# Tuning a minibinder against a cyclic nucleotide-binding domain

The target is a cyclic nucleotide-binding domain-containing protein from Acidobacteriota.

Target sequence: MGKMALIEKVLFLQNVELLSQLSPEQLSRIALITRETEMPRGKVIFREKERSDSLYVIVEGKVALESNGERILVAGEREAIGTWALLDDEPMLLTATVTEDARLLEIPREDFYDLLADHSEVMQNIFHALVRRIRKLIEK

Starting minibinder: MTEELRKEAREAFEKLKKRYDEVEDKGEDAEDEADELAIKLIRTVLQVLLEAAEVGDEELFDEAYRFGETFLKEWRRRRRRRRR

All structures and binding outcomes here come from computation rather than measurement.

## The helical face around target Phe127

What does V45F/G68F/R79T do to the starting binder, our initial parent?

Prediction: Binding is greatly reduced. In the parent, Val45 rests against target Phe127 and Gly68 grazes it, so two new rings may crowd that spot. Threonine is probably too short to copy Arg79's hydrogen bonds to the backbone of target Ala117 and Asp118. The mutant has no reliable pose to test these ideas.

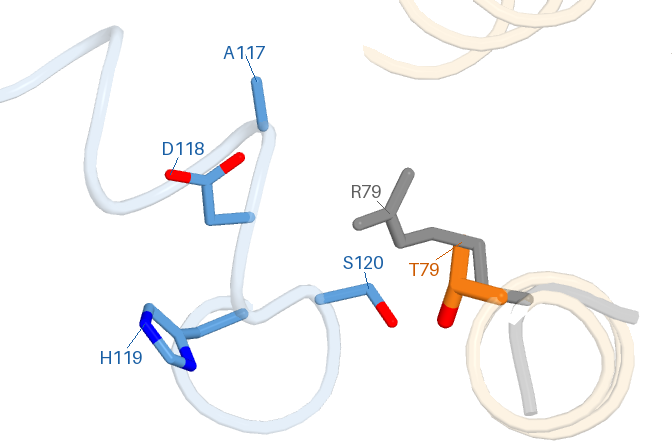
R79T overlaid on the parent's pose near target Ala117 and Asp118, with the old side chain gray, the new one orange and target residues blue. Throughout, dashed lines are the polar contacts of just the one model drawn; only those that persist from model to model count as bonds in the text.

How does Y20F/L46Y/E51L fare?

Prediction: Affinity decreases sharply. Binder positions 20 and 51 make no lasting target contact. At 46, tyrosine keeps target Leu130 but trades Leu87 and Phe127 for Trp84 and Ile134. The salt bridge from binder Arg43 to target Asp88 also breaks, suggesting that the bulky ring displaces helix 2.

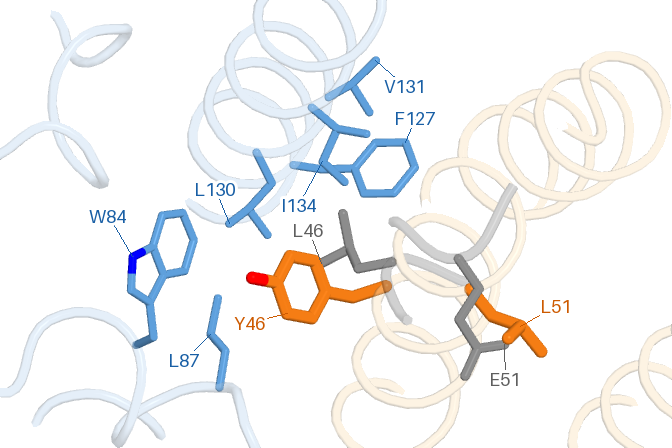
L46Y/E51L with target Trp84, Leu87, Phe127, Leu130 and Ile134.

What about the conservative set R43K/L46I/Y65F?

Prediction: Binding is reduced. Binder Lys43 hydrogen-bonds to target Tyr113 but lacks arginine's salt bridge to Asp88. Ile46, branching closer to the backbone than leucine, retains only target Phe127, while Phe65 loses target His128. Similar chemistry does not guarantee similar reach.

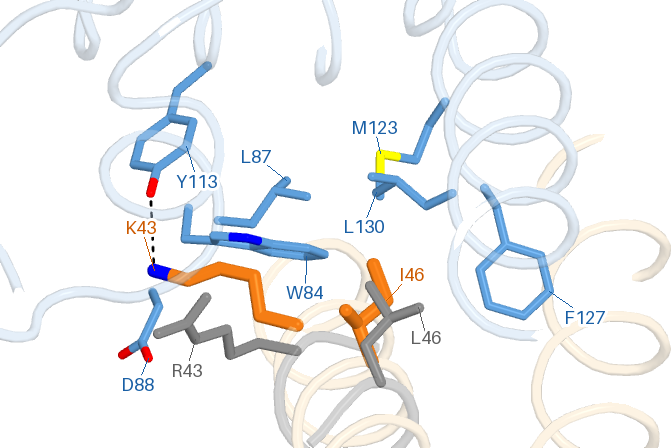
R43K/L46I with target Leu87, Asp88, Tyr113 and Phe127.

Is A53I/F61V/L72R favorable or unfavorable?

Prediction: It is computed to be highly unfavorable, with no dependable pose. The parent's Ala53 meets target Ile138, Phe61 covers Val131, Ile134 and Arg135, and Leu72 lies against Met123, Gln124 and Phe127. Arginine at 72 may bring charge into a largely nonpolar patch, while the other substitutions redistribute bulk.

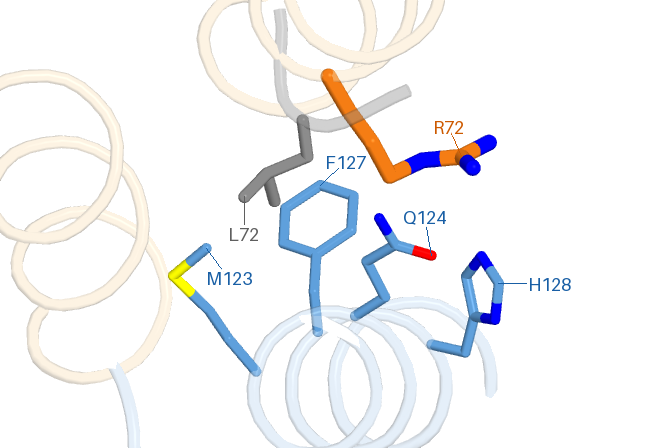
L72R beside target Met123, Gln124 and Phe127.

What follows from I42S/L49N/A53M?

Prediction: Affinity falls steeply, and the binder's placement becomes uncertain. The parent's Ile42 and Leu49 both touch target Phe127, with Ile42 also reaching Met123. Small polar replacements would cover these greasy surfaces poorly, and methionine may not fit where Ala53 does.

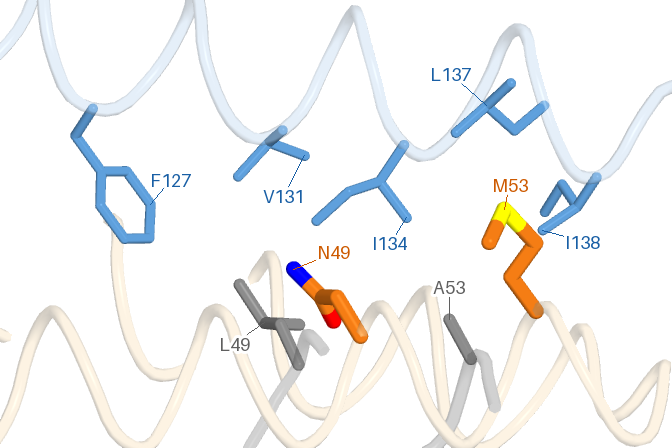
A53M/L49N near target Phe127, Ile134 and Ile138.

## The polar rim and neighboring nonpolar patches

How does the binder respond to L49S/E69P/R79E?

Prediction: Binding is strongly reduced, and no clear pose emerges. Serine would shrink the binder's contact with target Phe127. Proline removes Glu69's hydrogen bond to target His128 and may kink helix 3. Glutamate at 79 cannot donate hydrogen bonds to the target backbone and could repel Asp118.

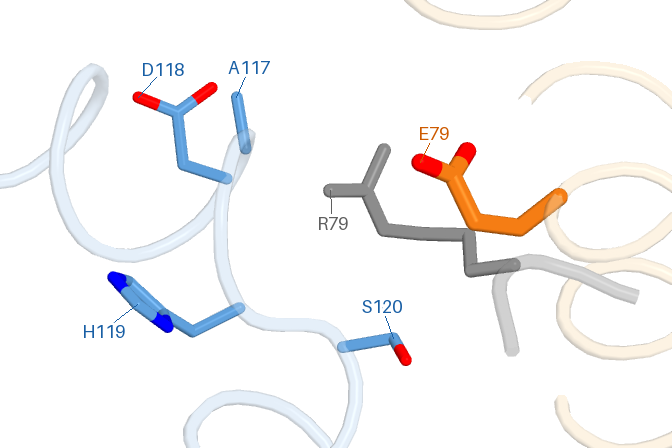
R79E beside target Ala117 and Asp118.

Which way does I42L/R43L/R76E move affinity?

Prediction: It decreases greatly, without a trustworthy pose. Two binder arginines disappear: Arg43, which pairs with target Asp88, and Arg76, which hydrogen-bonds to Gln124. Glutamate at 76 would also sit near the like charge of target Glu121. The subtler change at 42 cannot be judged separately.

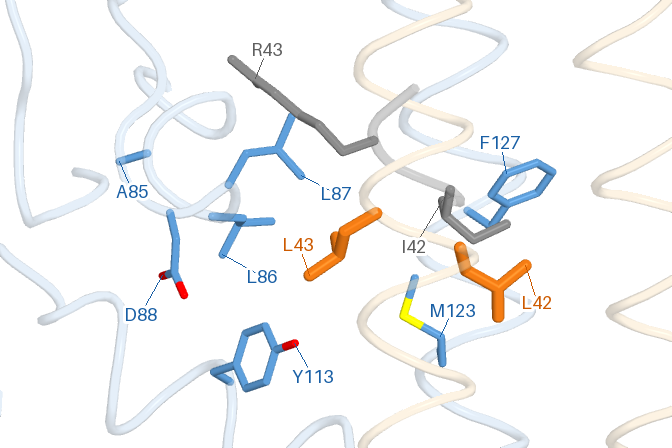
R43L/I42L with target Leu87, Asp88, Met123 and Phe127.

What happens with R43I/L49F/L50V?

Prediction: The combination is computed to be very unfavorable, leaving the pose unresolved. Isoleucine cannot form a salt bridge with target Asp88. Binder position 49 grows beside target Phe127 while position 50 shrinks beside Leu93, so staying hydrophobic may not preserve the fit.

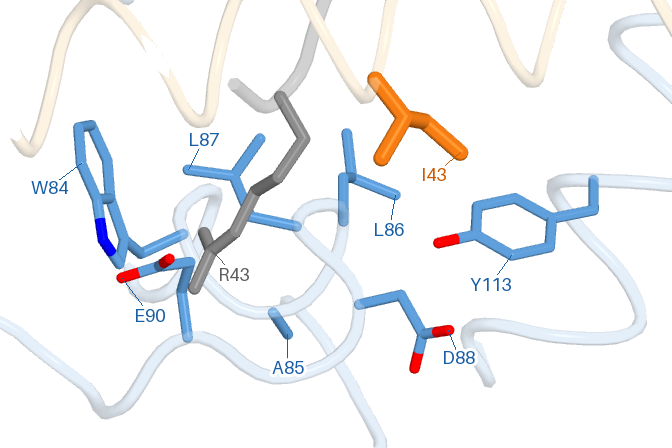
R43I near target Leu87, Asp88 and Tyr113.

How does I42V/L72M/R79W compare with the parent?

Prediction: Binding is much reduced. All three binder positions lose contacts: Val42 no longer reaches target Phe127, and Met72 lets go of Met123. Trp79 leans on target Asp118 without arginine's backbone hydrogen bonds, which a broad ring seems ill suited to replace.

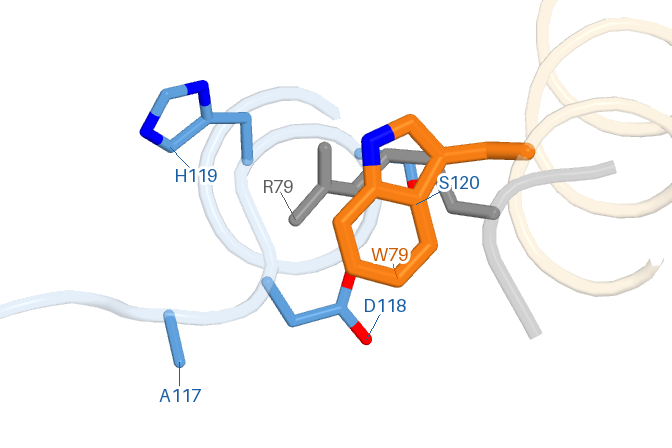
R79W with target Ala117, Asp118 and Ser120.

And I39V/V55A/R79K?

Prediction: Binding is improved, and this mutant becomes the parent. Binder Ile39 only brushed target Met123, whereas Val39 nestles against Leu116, Ala117 and Met123. Binder Asp35 and Trp75 also gain contact with Ala117, suggesting that the smaller side chain allows a closer approach. Lys79, a long, flexible donor like arginine, keeps the backbone hydrogen bonds. Position 55 stays off the interface, and no substitution can be credited alone.

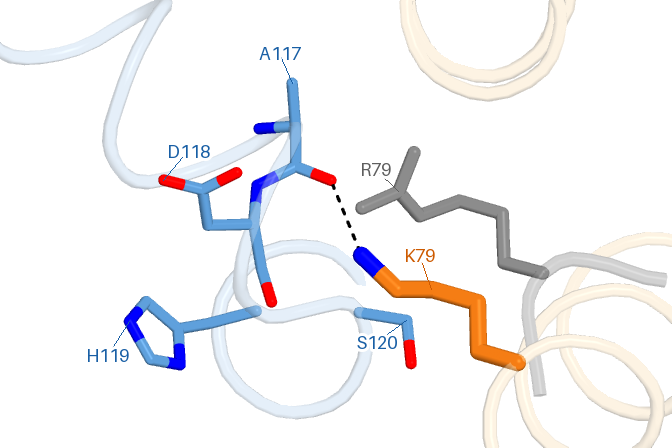
R79K beside target Ala117 and Asp118.

## Target Trp84, Glu90 and the adjoining helices

What does L50V/A53E/R76Y do to this parent?

Prediction: Affinity drops sharply, and no convincing pose is found. Valine may fall short of target Trp84 and Leu93, which binder Leu50 touches. Glutamate puts a charge beside nonpolar target Ile138, and tyrosine may be too rigid to reproduce Arg76's hydrogen bond to target Gln124.

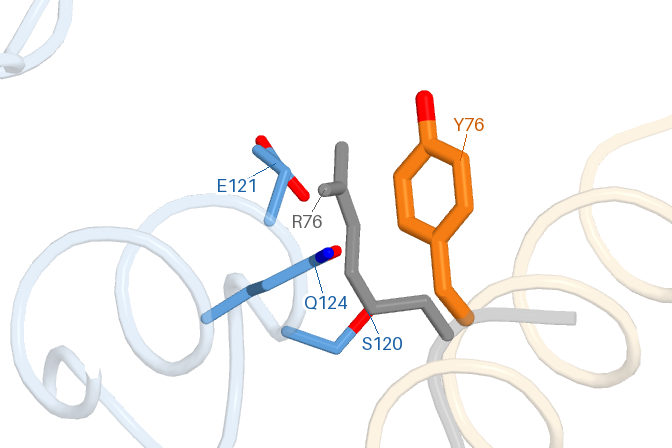
R76Y near target Ser120, Glu121 and Gln124.

Where does Q47K/L49W/L50F lead?

Prediction: Binding is greatly reduced. Binder Lys47 pairs with target Asp89, where glutamine touched Glu90, and Phe50 adds target Leu87. However, Trp49 leaves target Phe127 for Val131 and Ile134, and binder Asp35 and Val39 lose target Ala117 and Leu116, respectively. The large rings may shift the whole helix, outweighing the new contacts.

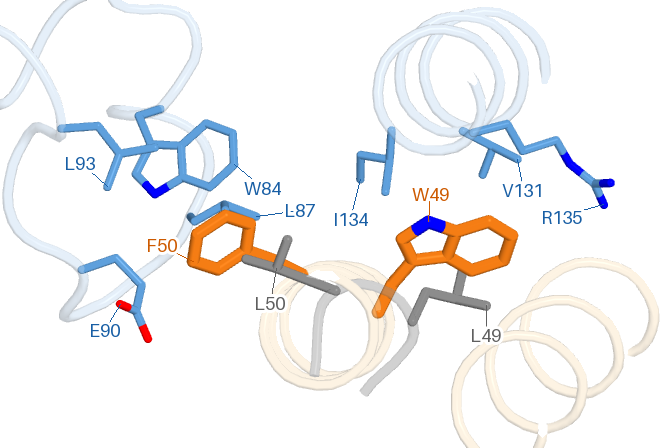
L50F/L49W with target Trp84, Leu87, Leu93, Val131 and Ile134.

What is the effect of L46W/A53V/W75L?

Prediction: It is computed to be strongly unfavorable, with no settled pose. Tryptophan may overfill binder Leu46's place among target Leu87, Phe127 and Leu130. Valine adds bulk beside target Ile138, and leucine probably cannot match Trp75's spread across target Ala117, Ser120 and Met123.

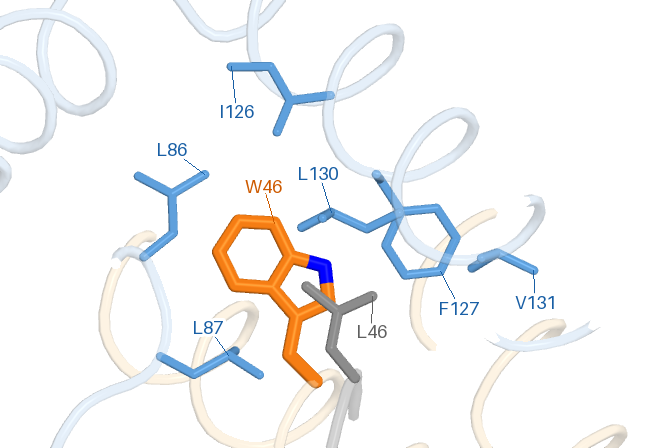
L46W among target Leu87, Phe127 and Leu130.

How about I42V/L46V/F61R?

Prediction: Affinity decreases steeply, and the pose is uncertain. Both valines remove carbon from the binder's nonpolar face, possibly leaving gaps at target Met123 and Leu130. Replacing binder Phe61 with arginine would also set a positive charge beside target Arg135.

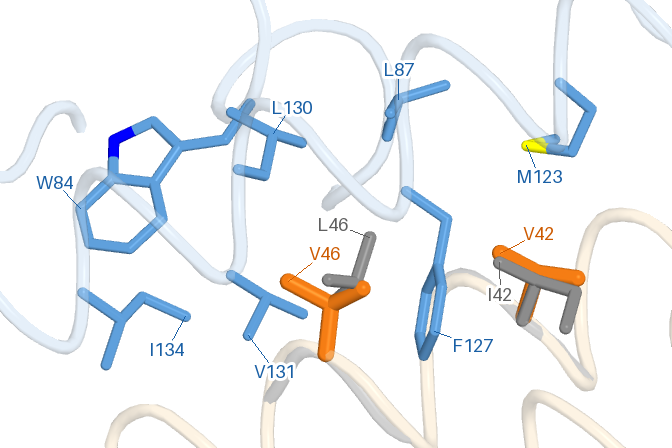
L46V/I42V overlaid on the parent's pose near target Leu87, Met123, Phe127 and Leu130.

What comes of I42M/Q47K/E58R?

Prediction: Affinity increases, so these substitutions are carried forward. In the parent, Ile42 touches only target Met123, while the longer, flexible Met42 reaches Phe127 too. Lys47 turns a simple contact with target Glu90 into a salt bridge, and position 58 has no persistent target contact. Q47K also appeared in the unfavorable Q47K/L49W/L50F, so any benefit may depend on its neighbors.

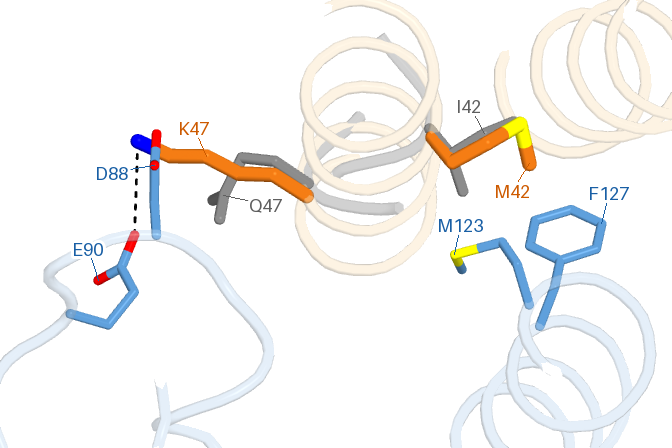
I42M/Q47K with target Glu90, Met123 and Phe127.

Does R43K/L46M/L49I raise or lower affinity?

Prediction: Affinity decreases. Binder Lys43 keeps the salt bridge to target Asp88, Met46 keeps Leu87, Phe127 and Leu130, and Ile49 keeps Phe127. Some contacts are even gained elsewhere, so the contacts do not explain this result.

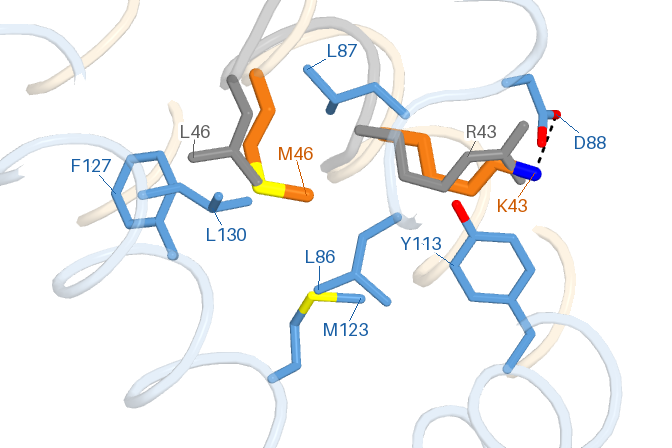
L46M/R43K with target Leu87, Asp88, Tyr113, Phe127 and Leu130.

## The binder's scaffold and the interface margins

What does M1S/F13H/G27P change?

Prediction: Binding is severely reduced, with no credible pose. None of these binder positions regularly touches the target in the parent, so the cause may lie in the fold. Histidine could weaken packing around helix 1, and proline could strain the loop that Gly27 keeps flexible.

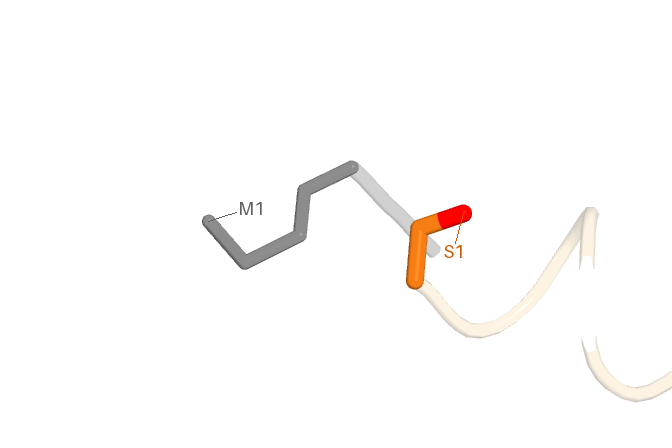
M1S overlaid on the parent's pose, with no target residue close enough to draw.

How does V45T/L49H/F61I turn out?

Prediction: It is computed to be highly unfavorable. Binder Thr45 and His49 still meet target Phe127, and His49 adds Val131 and Ile134, but both bring polar atoms onto a nonpolar surface. Ile61 loses target Ile134 and only skims Arg135 and Ile138. A new salt bridge from binder Asp62 to Arg135 apparently cannot compensate.

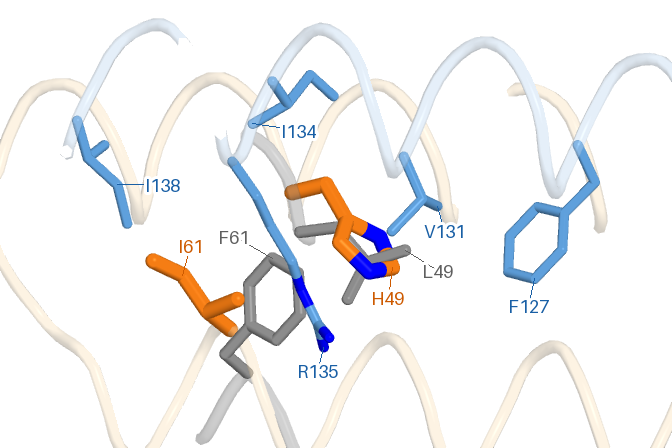
L49H/F61I with target Phe127, Val131, Ile134, Arg135 and Ile138.

What results from E36K/E54N/R76Q?

Prediction: Binding is improved, and the mutant replaces the parent. Binder Gln76 keeps the hydrogen bond to target Gln124 while giving up arginine's packing, so a compact polar group seems sufficient. Lys36 only lightly touches target Asp114 and Ala117, and Asn54 makes no stable target contact. Removing two glutamates may suit the target's acidic patches, but the contacts offer no clear explanation.

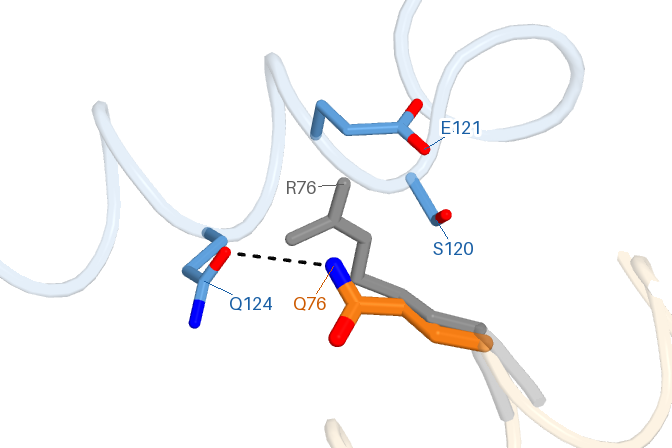
R76Q beside target Ser120, Glu121 and Gln124.

## What this target wants from a binder

The best design combines I39V/V55A/R79K, I42M/Q47K/E58R and E36K/E54N/R76Q. Its interface is confidently modelled, and its predicted binding is greatly improved over the start.

Best design: MTEELRKEAREAFEKLKKRYDEVEDKGEDAEDEADKLAVKLMRTVLKVLLEAANAGDRELFDEAYRFGETFLKEWQRRKRRRRR

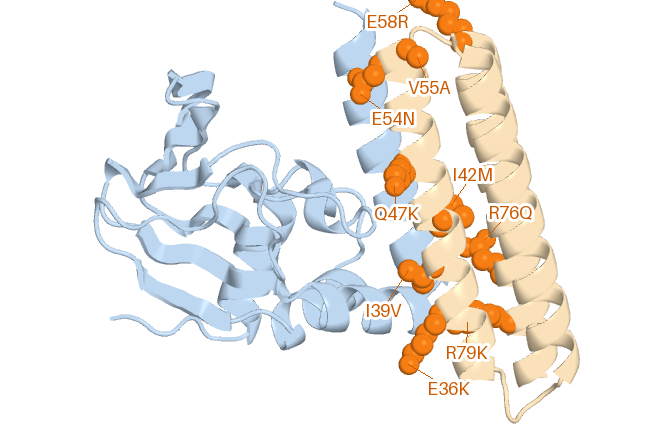
The whole final complex, with the target pale blue, the binder pale orange and side chains that differ from the start as orange spheres.

Because substitutions came in groups, preferences at single positions are inferences. The predictions favor a closely fitted nonpolar center around target Phe127, formed by binder Met42, Val45, Leu46, Leu49, Tyr65 and Leu72. On one side, binder Leu50 meets target Trp84 and Ile134, small Ala53 meets Ile138, and aromatic Phe61 lies against Arg135. On the other, compact Val39 and broad Trp75 surround target Ala117.

At the rim, the predictions favor positive side chains facing target acids, with binder Arg43 at Asp88 and Lys47 at Glu90. They also favor hydrogen-bonding groups: binder Glu69 for target His128, Gln76 for Gln124, and Lys79 for the backbone of Ala117 and Asp118.

The predictions disfavor larger rings or polar groups in the binder's nonpolar center, extra bulk at 53, nonpolar replacements for Arg43, and glutamate at 76 or 79. Even conservative changes at 46 and 49 come with reduced predicted binding, as do both mutants that introduce proline.